Q: What are the two sequences?

A: The target is a SirA-like protein from an unclassified Candidatus Margulisiibacteriota, possibly one domain of it: MVKKEMDCRGLKCPQPLLKVTIEATKMSPGDVLVVRADCHTFETDLRGWAQKMNKVIQEFRNEGTYKTAVIQF

The starting binder is an antibody Fv: VH: EVQLVESGGGVVQPGGSLRLSCAASGFTFSDHEMHWVRQAPGKGLEWVSVIAISGDTAYYADSVKGRFSISRDDSKNSLYLQMNSLRTEDTALYYCAKLPPFSSDDDENDEREEAVWGQGTTVTVSS VL: QSVLTQPPSASGTPGQRVTISCSGSSSNIGEYDVNWYQQLPGTAPKLLIYSNNKRASGVPDRFSGSKSGTSASLAISGLQSEDEADYYCAAYDSSNKIVFGGGTKLTVL

Structure prediction before any mutation:
């Protein structure tokens, strides 16, 4: 089990999702990816991707102006 | 030296508009969310608005939503507040602020642990 | 009416310990960190406490913060005349707002 963190705060949407899609190609079953992002459509983008790719989002934390997503592989 | 300097305040009639500016120096402005906080004469602090690091997300107090617009220009290290449809209850000293995060999430950026407040710019809405 | 409730005033004599409470809800203090600010007369606010209980740079050890459930507390031990000021708690609320308490005017007798 590997836990990786990505800080995408400051990036314009859809760039945080793009980074997630690239990192996902390197993840193995059981791995966890933690992503921080503050652009407006990040949650909608990520939930759409997770549904399409059959990935589990364990948590979306509202941290203020940014959100933290925890993705289970 | 770490500094925030507000400008653009003045006297305006109800229904009028003002644009506040805030010039930042001495810290990496583009790494921080930025806030406007106001204080009416003899009253407490009232948060007005915040803009995210990306500039893509902003939130507003209910009392100003739809009338005020926050923006940032990272190339000029500057924060702005466009205030439209001003009301007498908007009369206050307006502070530009960098505030520490309100999240328990462990963030590695030590500069975010510090607060920076300007001295404020006065807005008076009076007939 | 403030979302975070503070007593409007507090007082003590030099050397005493004074506490200032800040009551919120599960949507703010219950979920997010509390910061505390001091405002001396005629000046901008100054950060005292961040992350519930961490002192900002240059803040004396006699200032301390704590949080339990949906409430937070600022304690000032060894009260000094220079501590006479207004004190504000602040937190994020899940309604996408930063909320300040109404402020507590501390008088040193």
């Amino acid at each position: 089990m590997v836990k990786k963190e990505m800080d995408c705060r400051g990036l314009k949407c859809p760039q945080p999702l793009l980074k997630v899609t690239i990192e996902a190609t390197k993840m193995s079953p059981g791995d966890v990816l933690v992503v921080r992002a503050d652009c407006h459509t990040f949650e909608t983008d990520l939930r759409g991707w997770a549904q399409k790719m059959n990935k589990v989002i364990q948590e979306f934390r509202n941290e203020g102006t940014y959100k933290t997503a925890v993705i289970q592989f | 030296e770490v500094q925030l300097v507000e400008s653009g305040g003045g006297v305006v009639q109800p229904g009028g508009s003002l644009r506040l500016s805030c010039a930042a120096s001495g810290f990496t402005f583009s790494d921080h969310e930025m806030h406007w906080v106001r204080q009416a004469p003899g009253k407490g602090l009232e948060w007005v608005s915040v803009i995210a690091i990306s500039g893509d997300t902003a939130y507003y107090a209910d009392s100003v939503k739809g009338r005020f617009s926050i923006s940032r220009d990272d190339s000029k290290n500057s924060l702005y507040l466009q205030m439209n449809s001003l009301r007498t209850e908007d009369t206050a000293l307006y502070y530009c602020a960098k505030l520490p995060p309100f999240s328990s999430d462990d963030d590695e950026n030590d500069e975010r642990e510090e607060a920076v407040w300007g001295q404020g710019t006065t807005v008076t809405v009076s007939s | 009416q403030s979302v975070l409730t503070q007593p409007p005033s507090a007082s003590g004599t030099p050397g005493q310990r004074v506490t200032i409470s800040c009551s919120g809800s599960s949507s703010n203090i219950g979920e997010y960190d509390v910061n505390w600010y001091q405002q001396l007369p005629g000046t901008a606010p100054k950060l005292l406490i961040y992350s519930n209980n961490k002192r900002a740079s240059g803040v004396p050890d006699r200032f301390s913060g704590s949080k339990s459930g949906t409430s937070a507390s600022l304690a000032i031990s060894g009260l000094q005349s220079e501590d006479e000021a207004d004190y504000y708690c602040a937190a994020y609320d899940s309604s996408n707002k930063i909320v300040f308490g109404g402020g507590t005017k501390l008088t040193v007798l």

Q: Where is the site?

A: It spans the target's loop residues R9 to C13, D38 to H40 and E63 to Y66, with strand residues including R36, R61 and N62. Binder residues carry H: or L: for the heavy or light chain, numbered sequentially along each; target residues have no prefix. All structures and outcomes here are computed, not measured. Each design is made from, and compared with, the best so far, called the incumbent.

Q: What is the expected effect of H:S54→R on binding?

A: It is expected to diminish binding greatly. In CDR-H2, H:S54 lies against G10 and hydrogen-bonds to D38, while its backbone bonds to K12. With arginine, the complex cannot be modelled reliably. The long, positive side chain probably lacks room there.

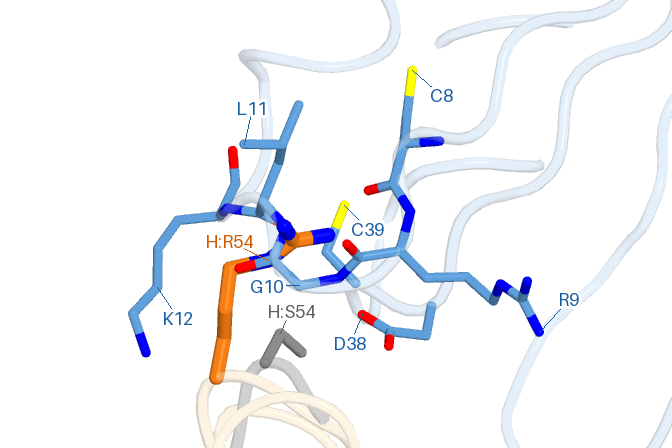
H:S54→R laid onto the starting pose near G10, K12 and D38, with the old side chain gray, the new one orange and target residues blue. Here and below, any dashes link polar atoms that lie close in one sampled model; the text follows the consensus of the predictions, so the two can differ.

Q: What does H:I53→M do to the strength of the complex?

A: It strengthens the predicted complex. H:I53 rests on R9 and G10; methionine keeps the R9 contact and gains a backbone hydrogen bond to D38. An unbranched side chain may let CDR-H2 settle closer. This design becomes the incumbent.

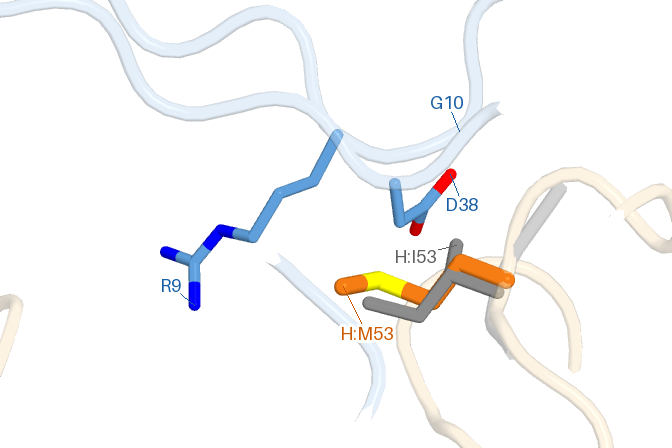
H:I53→M beside R9, G10 and D38.

Q: Does H:A52→G + L:Y32→D give the target a stronger partner?

A: No, a much weaker one is predicted, with no dependable placement. In the incumbent, H:A52 touches D38, and L:Y32 of CDR-L1 leans on N62 and hydrogen-bonds to its backbone. Both substitutions remove packing surface, but their effects cannot be separated.

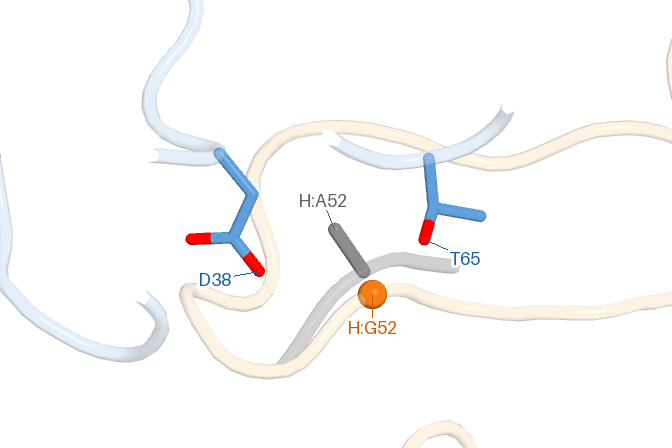
H:A52→G with D38 and T65.

Q: How is H:D105→K + L:Y32→S expected to affect binding?

A: It is expected to diminish binding. H:D105, in CDR-H3, forms a salt bridge with R36, despite the like charge of nearby E63. Lysine loses that bridge and sits near positive R61, while serine gives up the hold on N62. A new H:R112 salt bridge to D7 apparently falls short of compensating. Either substitution could be responsible.

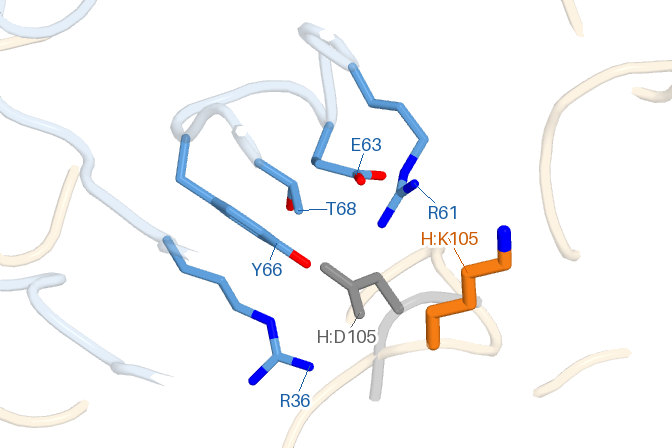
H:D105→K among R36, R61 and E63.

Q: What does H:S54→P do to the complex?

A: It weakens the predicted complex severely, leaving the binding mode uncertain. The incumbent's H:S54 bonds to K12 and D38 through its backbone and to D38 through its hydroxyl. Proline has neither a hydroxyl nor a backbone NH. Together with the arginine result, this suggests a need for a small hydrogen-bonding residue.

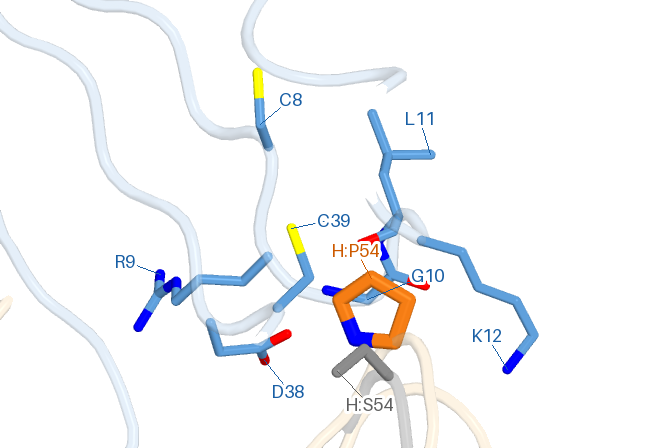
H:S54→P laid onto the incumbent's pose near G10, K12 and D38.

Q: Does H:V50→R make a stronger partner than the incumbent?

A: No, a far weaker one in the prediction, which finds no convincing arrangement. H:V50, in CDR-H2, packs against T65. Arginine probably forces bulk and charge into a snug contact.

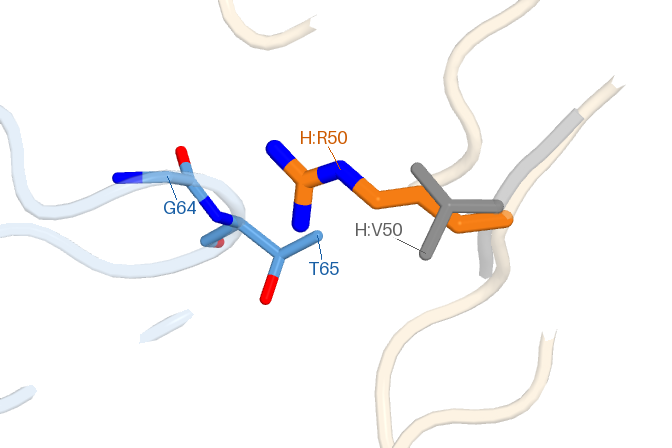
H:V50→R laid onto the incumbent's pose near G64 and T65.

Q: What effect is expected from L:Y92→S?

A: Binding is expected to diminish. L:Y92, in CDR-L3, covers G64 and hydrogen-bonds to its backbone, whereas serine makes no lasting contact. Elsewhere, H:D56 gains a bond to the H40 backbone and H:D107 loses its salt bridge to R9. Glycine leaves the target's backbone exposed, and serine is probably too short to cover it.

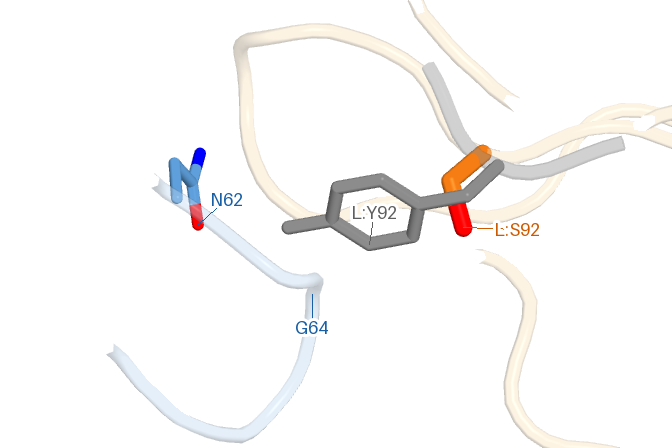
L:Y92→S with N62 and G64.

Q: What does H:D56→P do to the strength of the complex?

A: It weakens it sharply in the prediction, and no trustworthy pose emerges. H:D56 forms a salt bridge with K12 and rests against C39 and H40. Proline removes the charge and may also distort CDR-H2.

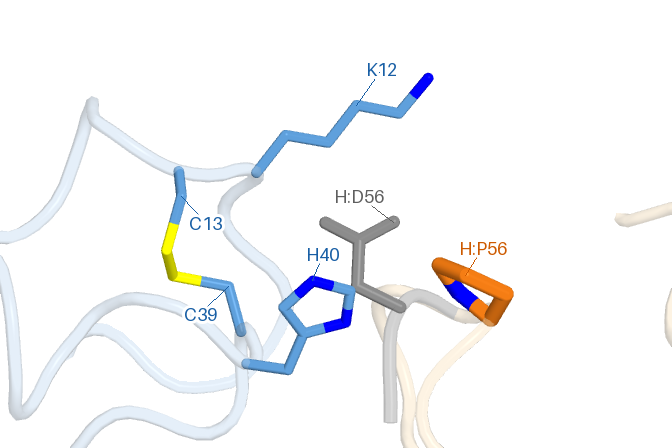
H:D56→P near K12, C39 and H40.

Q: Does L:Y92→W give the target a stronger partner?

A: Yes, a stronger one is predicted. Tryptophan gives up tyrosine's hydrogen bond but covers T65 as well as G64, and H:D56 gains a bond to the C13 backbone. Taken with the serine result, this suggests that broad aromatic coverage matters more here than a hydroxyl. This design is the new incumbent.

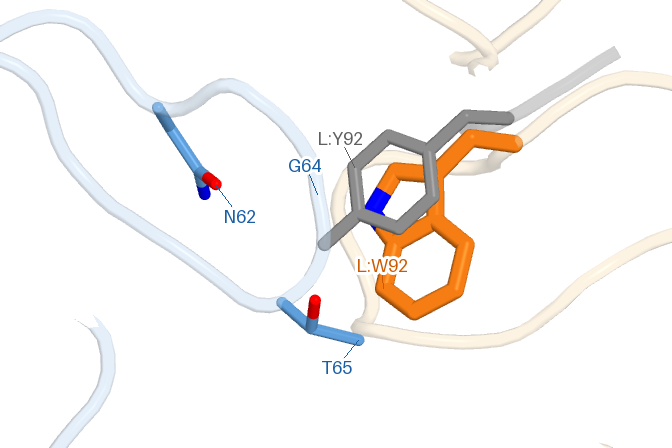
L:Y92→W beside G64 and T65.

Q: What is the expected effect of H:V50→Q?

A: It is expected to diminish binding greatly, and the Fv cannot be placed with confidence. Glutamine is uncharged but, like arginine, longer and more polar than valine. The contact with T65 seems to need something compact and nonpolar.

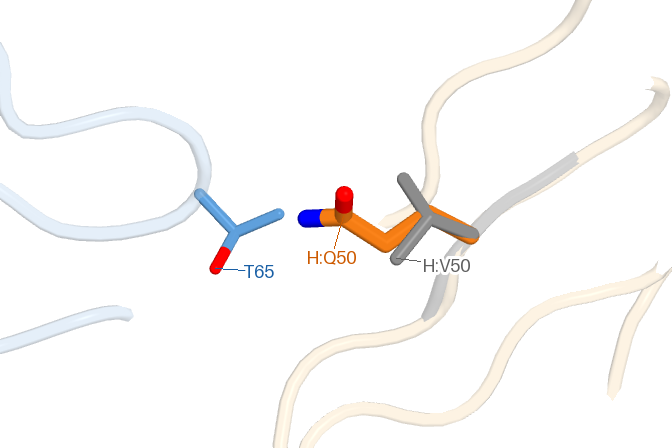
H:V50→Q laid onto the incumbent's pose near T65.

Q: What does H:D106→E + H:R112→Y do to the complex?

A: It weakens the predicted complex. In CDR-H3, H:D106 only grazes R36, and H:R112 sits near the like charge of R9. Neither replacement holds a contact, and the H:D56 bond to C13 and H:D107 bridge to R9 disappear. Relieving that repulsion is apparently not enough, though neither substitution is tested alone.

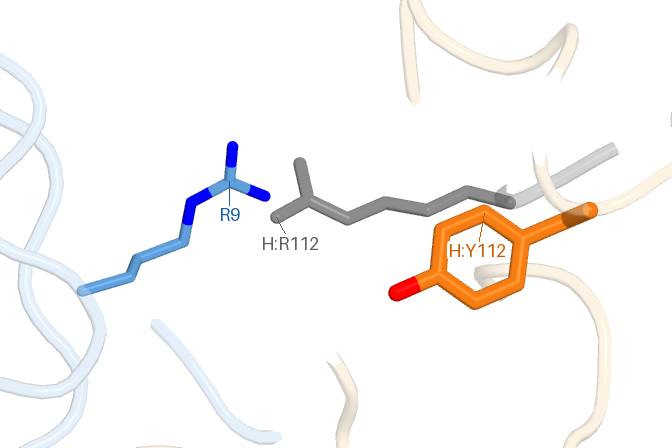
H:R112→Y near R9.

Q: Does H:T57→G make a stronger partner?

A: No, a much weaker one is predicted, with an unresolved binding mode. H:T57 hydrogen-bonds to the backbones of D38 and H40. Glycine has no side chain to do so, and may loosen CDR-H2 as well.

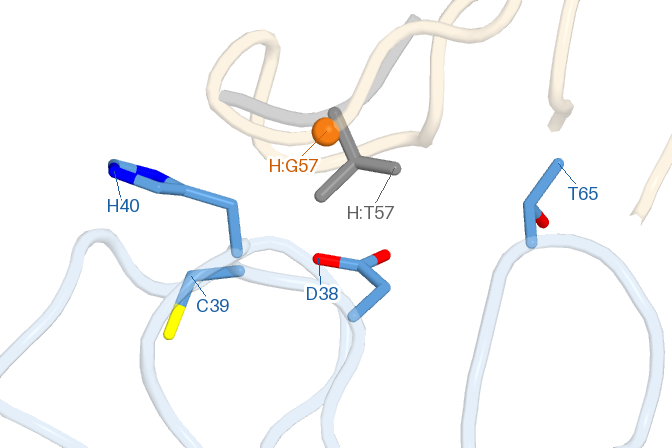
H:T57→G beside D38, C39 and H40.

Q: How is H:S103→M expected to affect binding?

A: It is expected to diminish binding greatly. H:S103, in CDR-H3, hydrogen-bonds to E63; methionine merely touches it. H:D105 also moves off E63 and H:D56 loses its C13 bond, although H:E108 gains a salt bridge to R9. The E63 carboxylate probably needs a small hydrogen-bond donor beside it.

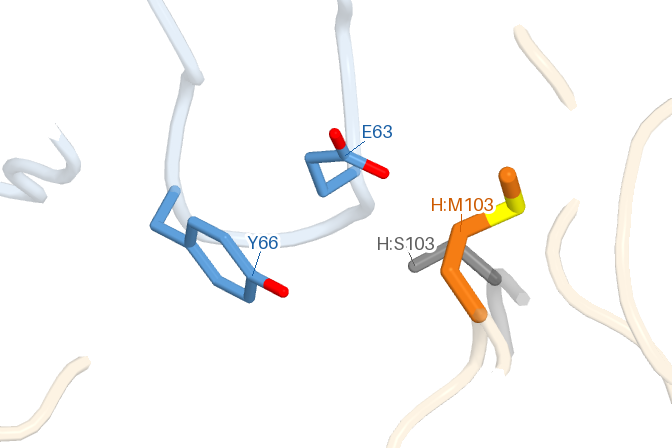
H:S103→M with E63 and Y66.

Q: What does H:A52→L do to the strength of the complex?

A: It weakens the predicted complex drastically, and no reliable pose remains. Alanine's methyl group already reaches D38, so leucine probably overfills the space.

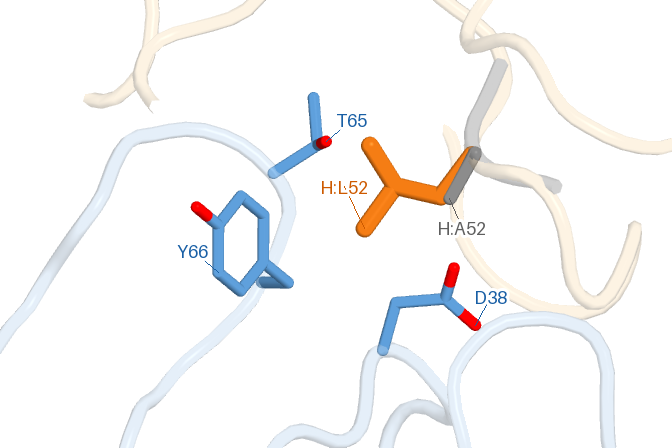
H:A52→L laid onto the incumbent's pose near D38, T65 and Y66.

Q: Does H:A58→I + H:D106→L give the target a stronger partner?

A: Yes, a stronger one is predicted. H:58, in CDR-H2, makes no persistent contact before or after. H:L106 brushes R9 and R36, where aspartate only grazes R36. The H:D56 bond to C13 and H:D107 bridge to R9 are lost, so the contacts do not explain the gain. Neither substitution can take the credit alone, and both pass into the new incumbent.

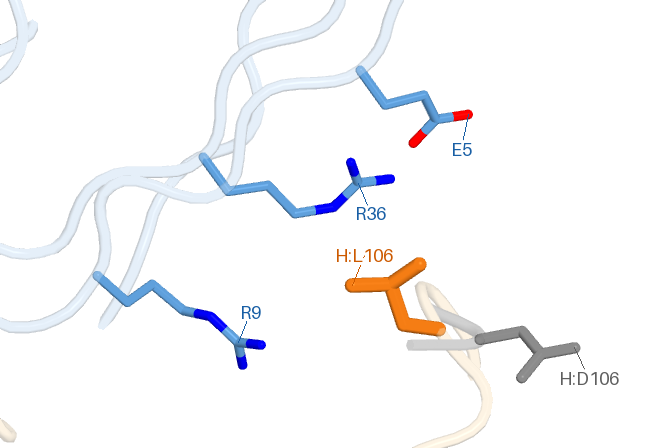
H:D106→L near R9 and R36.

Q: What effect is expected from H:D105→W?

A: Binding is expected to diminish. H:D105 now forms salt bridges with both R36 and R61 and hydrogen-bonds to Y66. Tryptophan trades these for packing against V34, R61, T68 and V70. H:E108 picks up R36, but H:R112 also approaches that positive charge, and H:T57 loses its H40 bond. In line with the lysine design, the two arginines seem to favor an acidic partner.

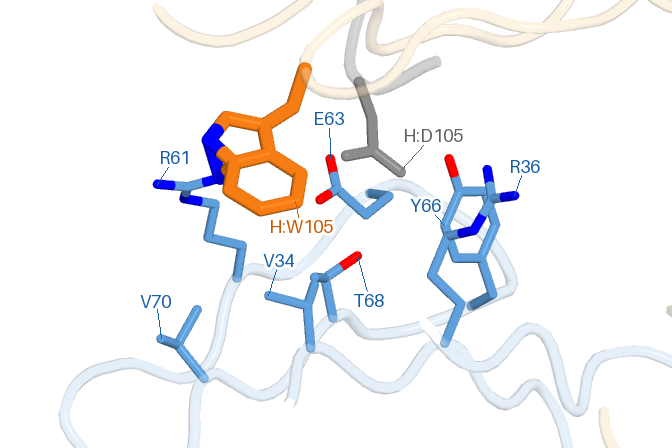
H:D105→W among V34, R36, R61, Y66, T68 and V70.

Q: What does H:A52→K do to the complex?

A: It weakens the predicted complex greatly, with no credible docking. Lysine could in principle pair with D38, which alanine touches, but as with leucine there is probably too little room.

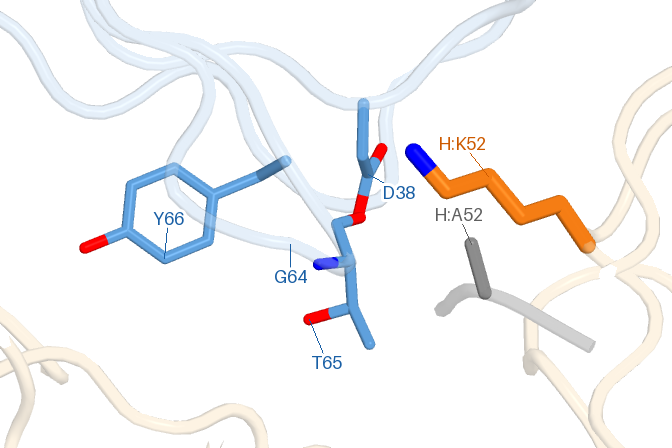
H:A52→K near D38, T65 and Y66.

Q: Does H:T57→L + H:F102→Y make a stronger partner?

A: No, a far weaker one is predicted, and its position is uncertain. Leucine cannot make threonine's hydrogen bonds to the D38 and H40 backbones. Tyrosine adds a hydroxyl to H:F102, a CDR-H3 residue that only skims E63 and G64. The glycine result makes H:57 the likelier cause, but H:102 may contribute.

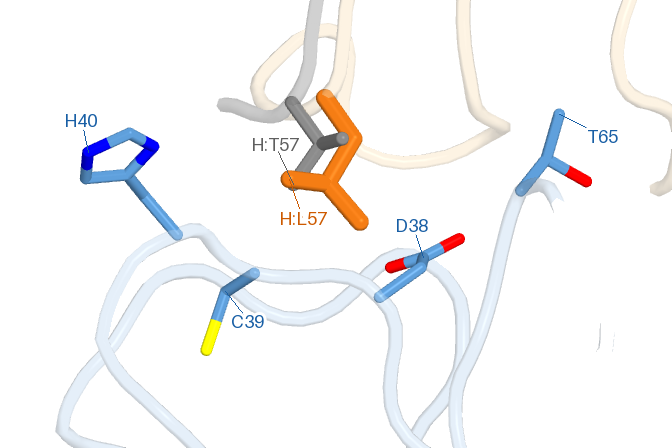
H:T57→L beside D38, C39 and H40.

Q: Which design is best overall?

A: The one carrying H:I53→M + H:A58→I + H:D106→L + L:Y92→W, which has a confidently modelled interface and is predicted to bind far better than the start: VH: EVQLVESGGGVVQPGGSLRLSCAASGFTFSDHEMHWVRQAPGKGLEWVSVIAMSGDTIYYADSVKGRFSISRDDSKNSLYLQMNSLRTEDTALYYCAKLPPFSSDLDENDEREEAVWGQGTTVTVSS VL: QSVLTQPPSASGTPGQRVTISCSGSSSNIGEYDVNWYQQLPGTAPKLLIYSNNKRASGVPDRFSGSKSGTSASLAISGLQSEDEADYYCAAWDSSNKIVFGGGTKLTVL

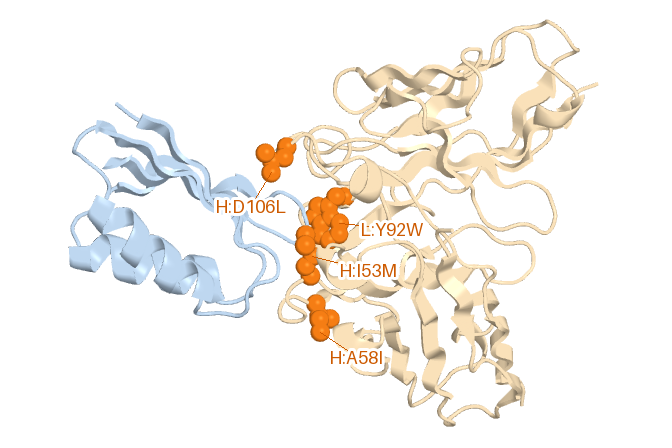
The final complex, with the target pale blue, the binder pale orange and side chains that differ from the start as orange spheres.

Q: What does this target want from a binder?

A: The predictions favor a closely fitted CDR-H2: compact valine at H:50 against T65, alanine at H:52 against D38, flexible methionine at H:53 against R9, and the short polar side chains of H:S54, H:D56 and H:T57 along the D38 to H40 loop. In CDR-H3, they favor a small donor at H:103 for E63 and an acid at H:105 for R36 and R61. They favor a broad aromatic at L:92 over G64 and T65, while L:Y32 on N62 and the H:I58 and H:L106 pair are retained on less direct evidence.

They disfavor longer side chains at H:50, H:52 and H:54, proline at H:54 or H:56, loss of the hydroxyl at H:57 or H:103, loss of the negative charge at H:105, and a small residue at L:92.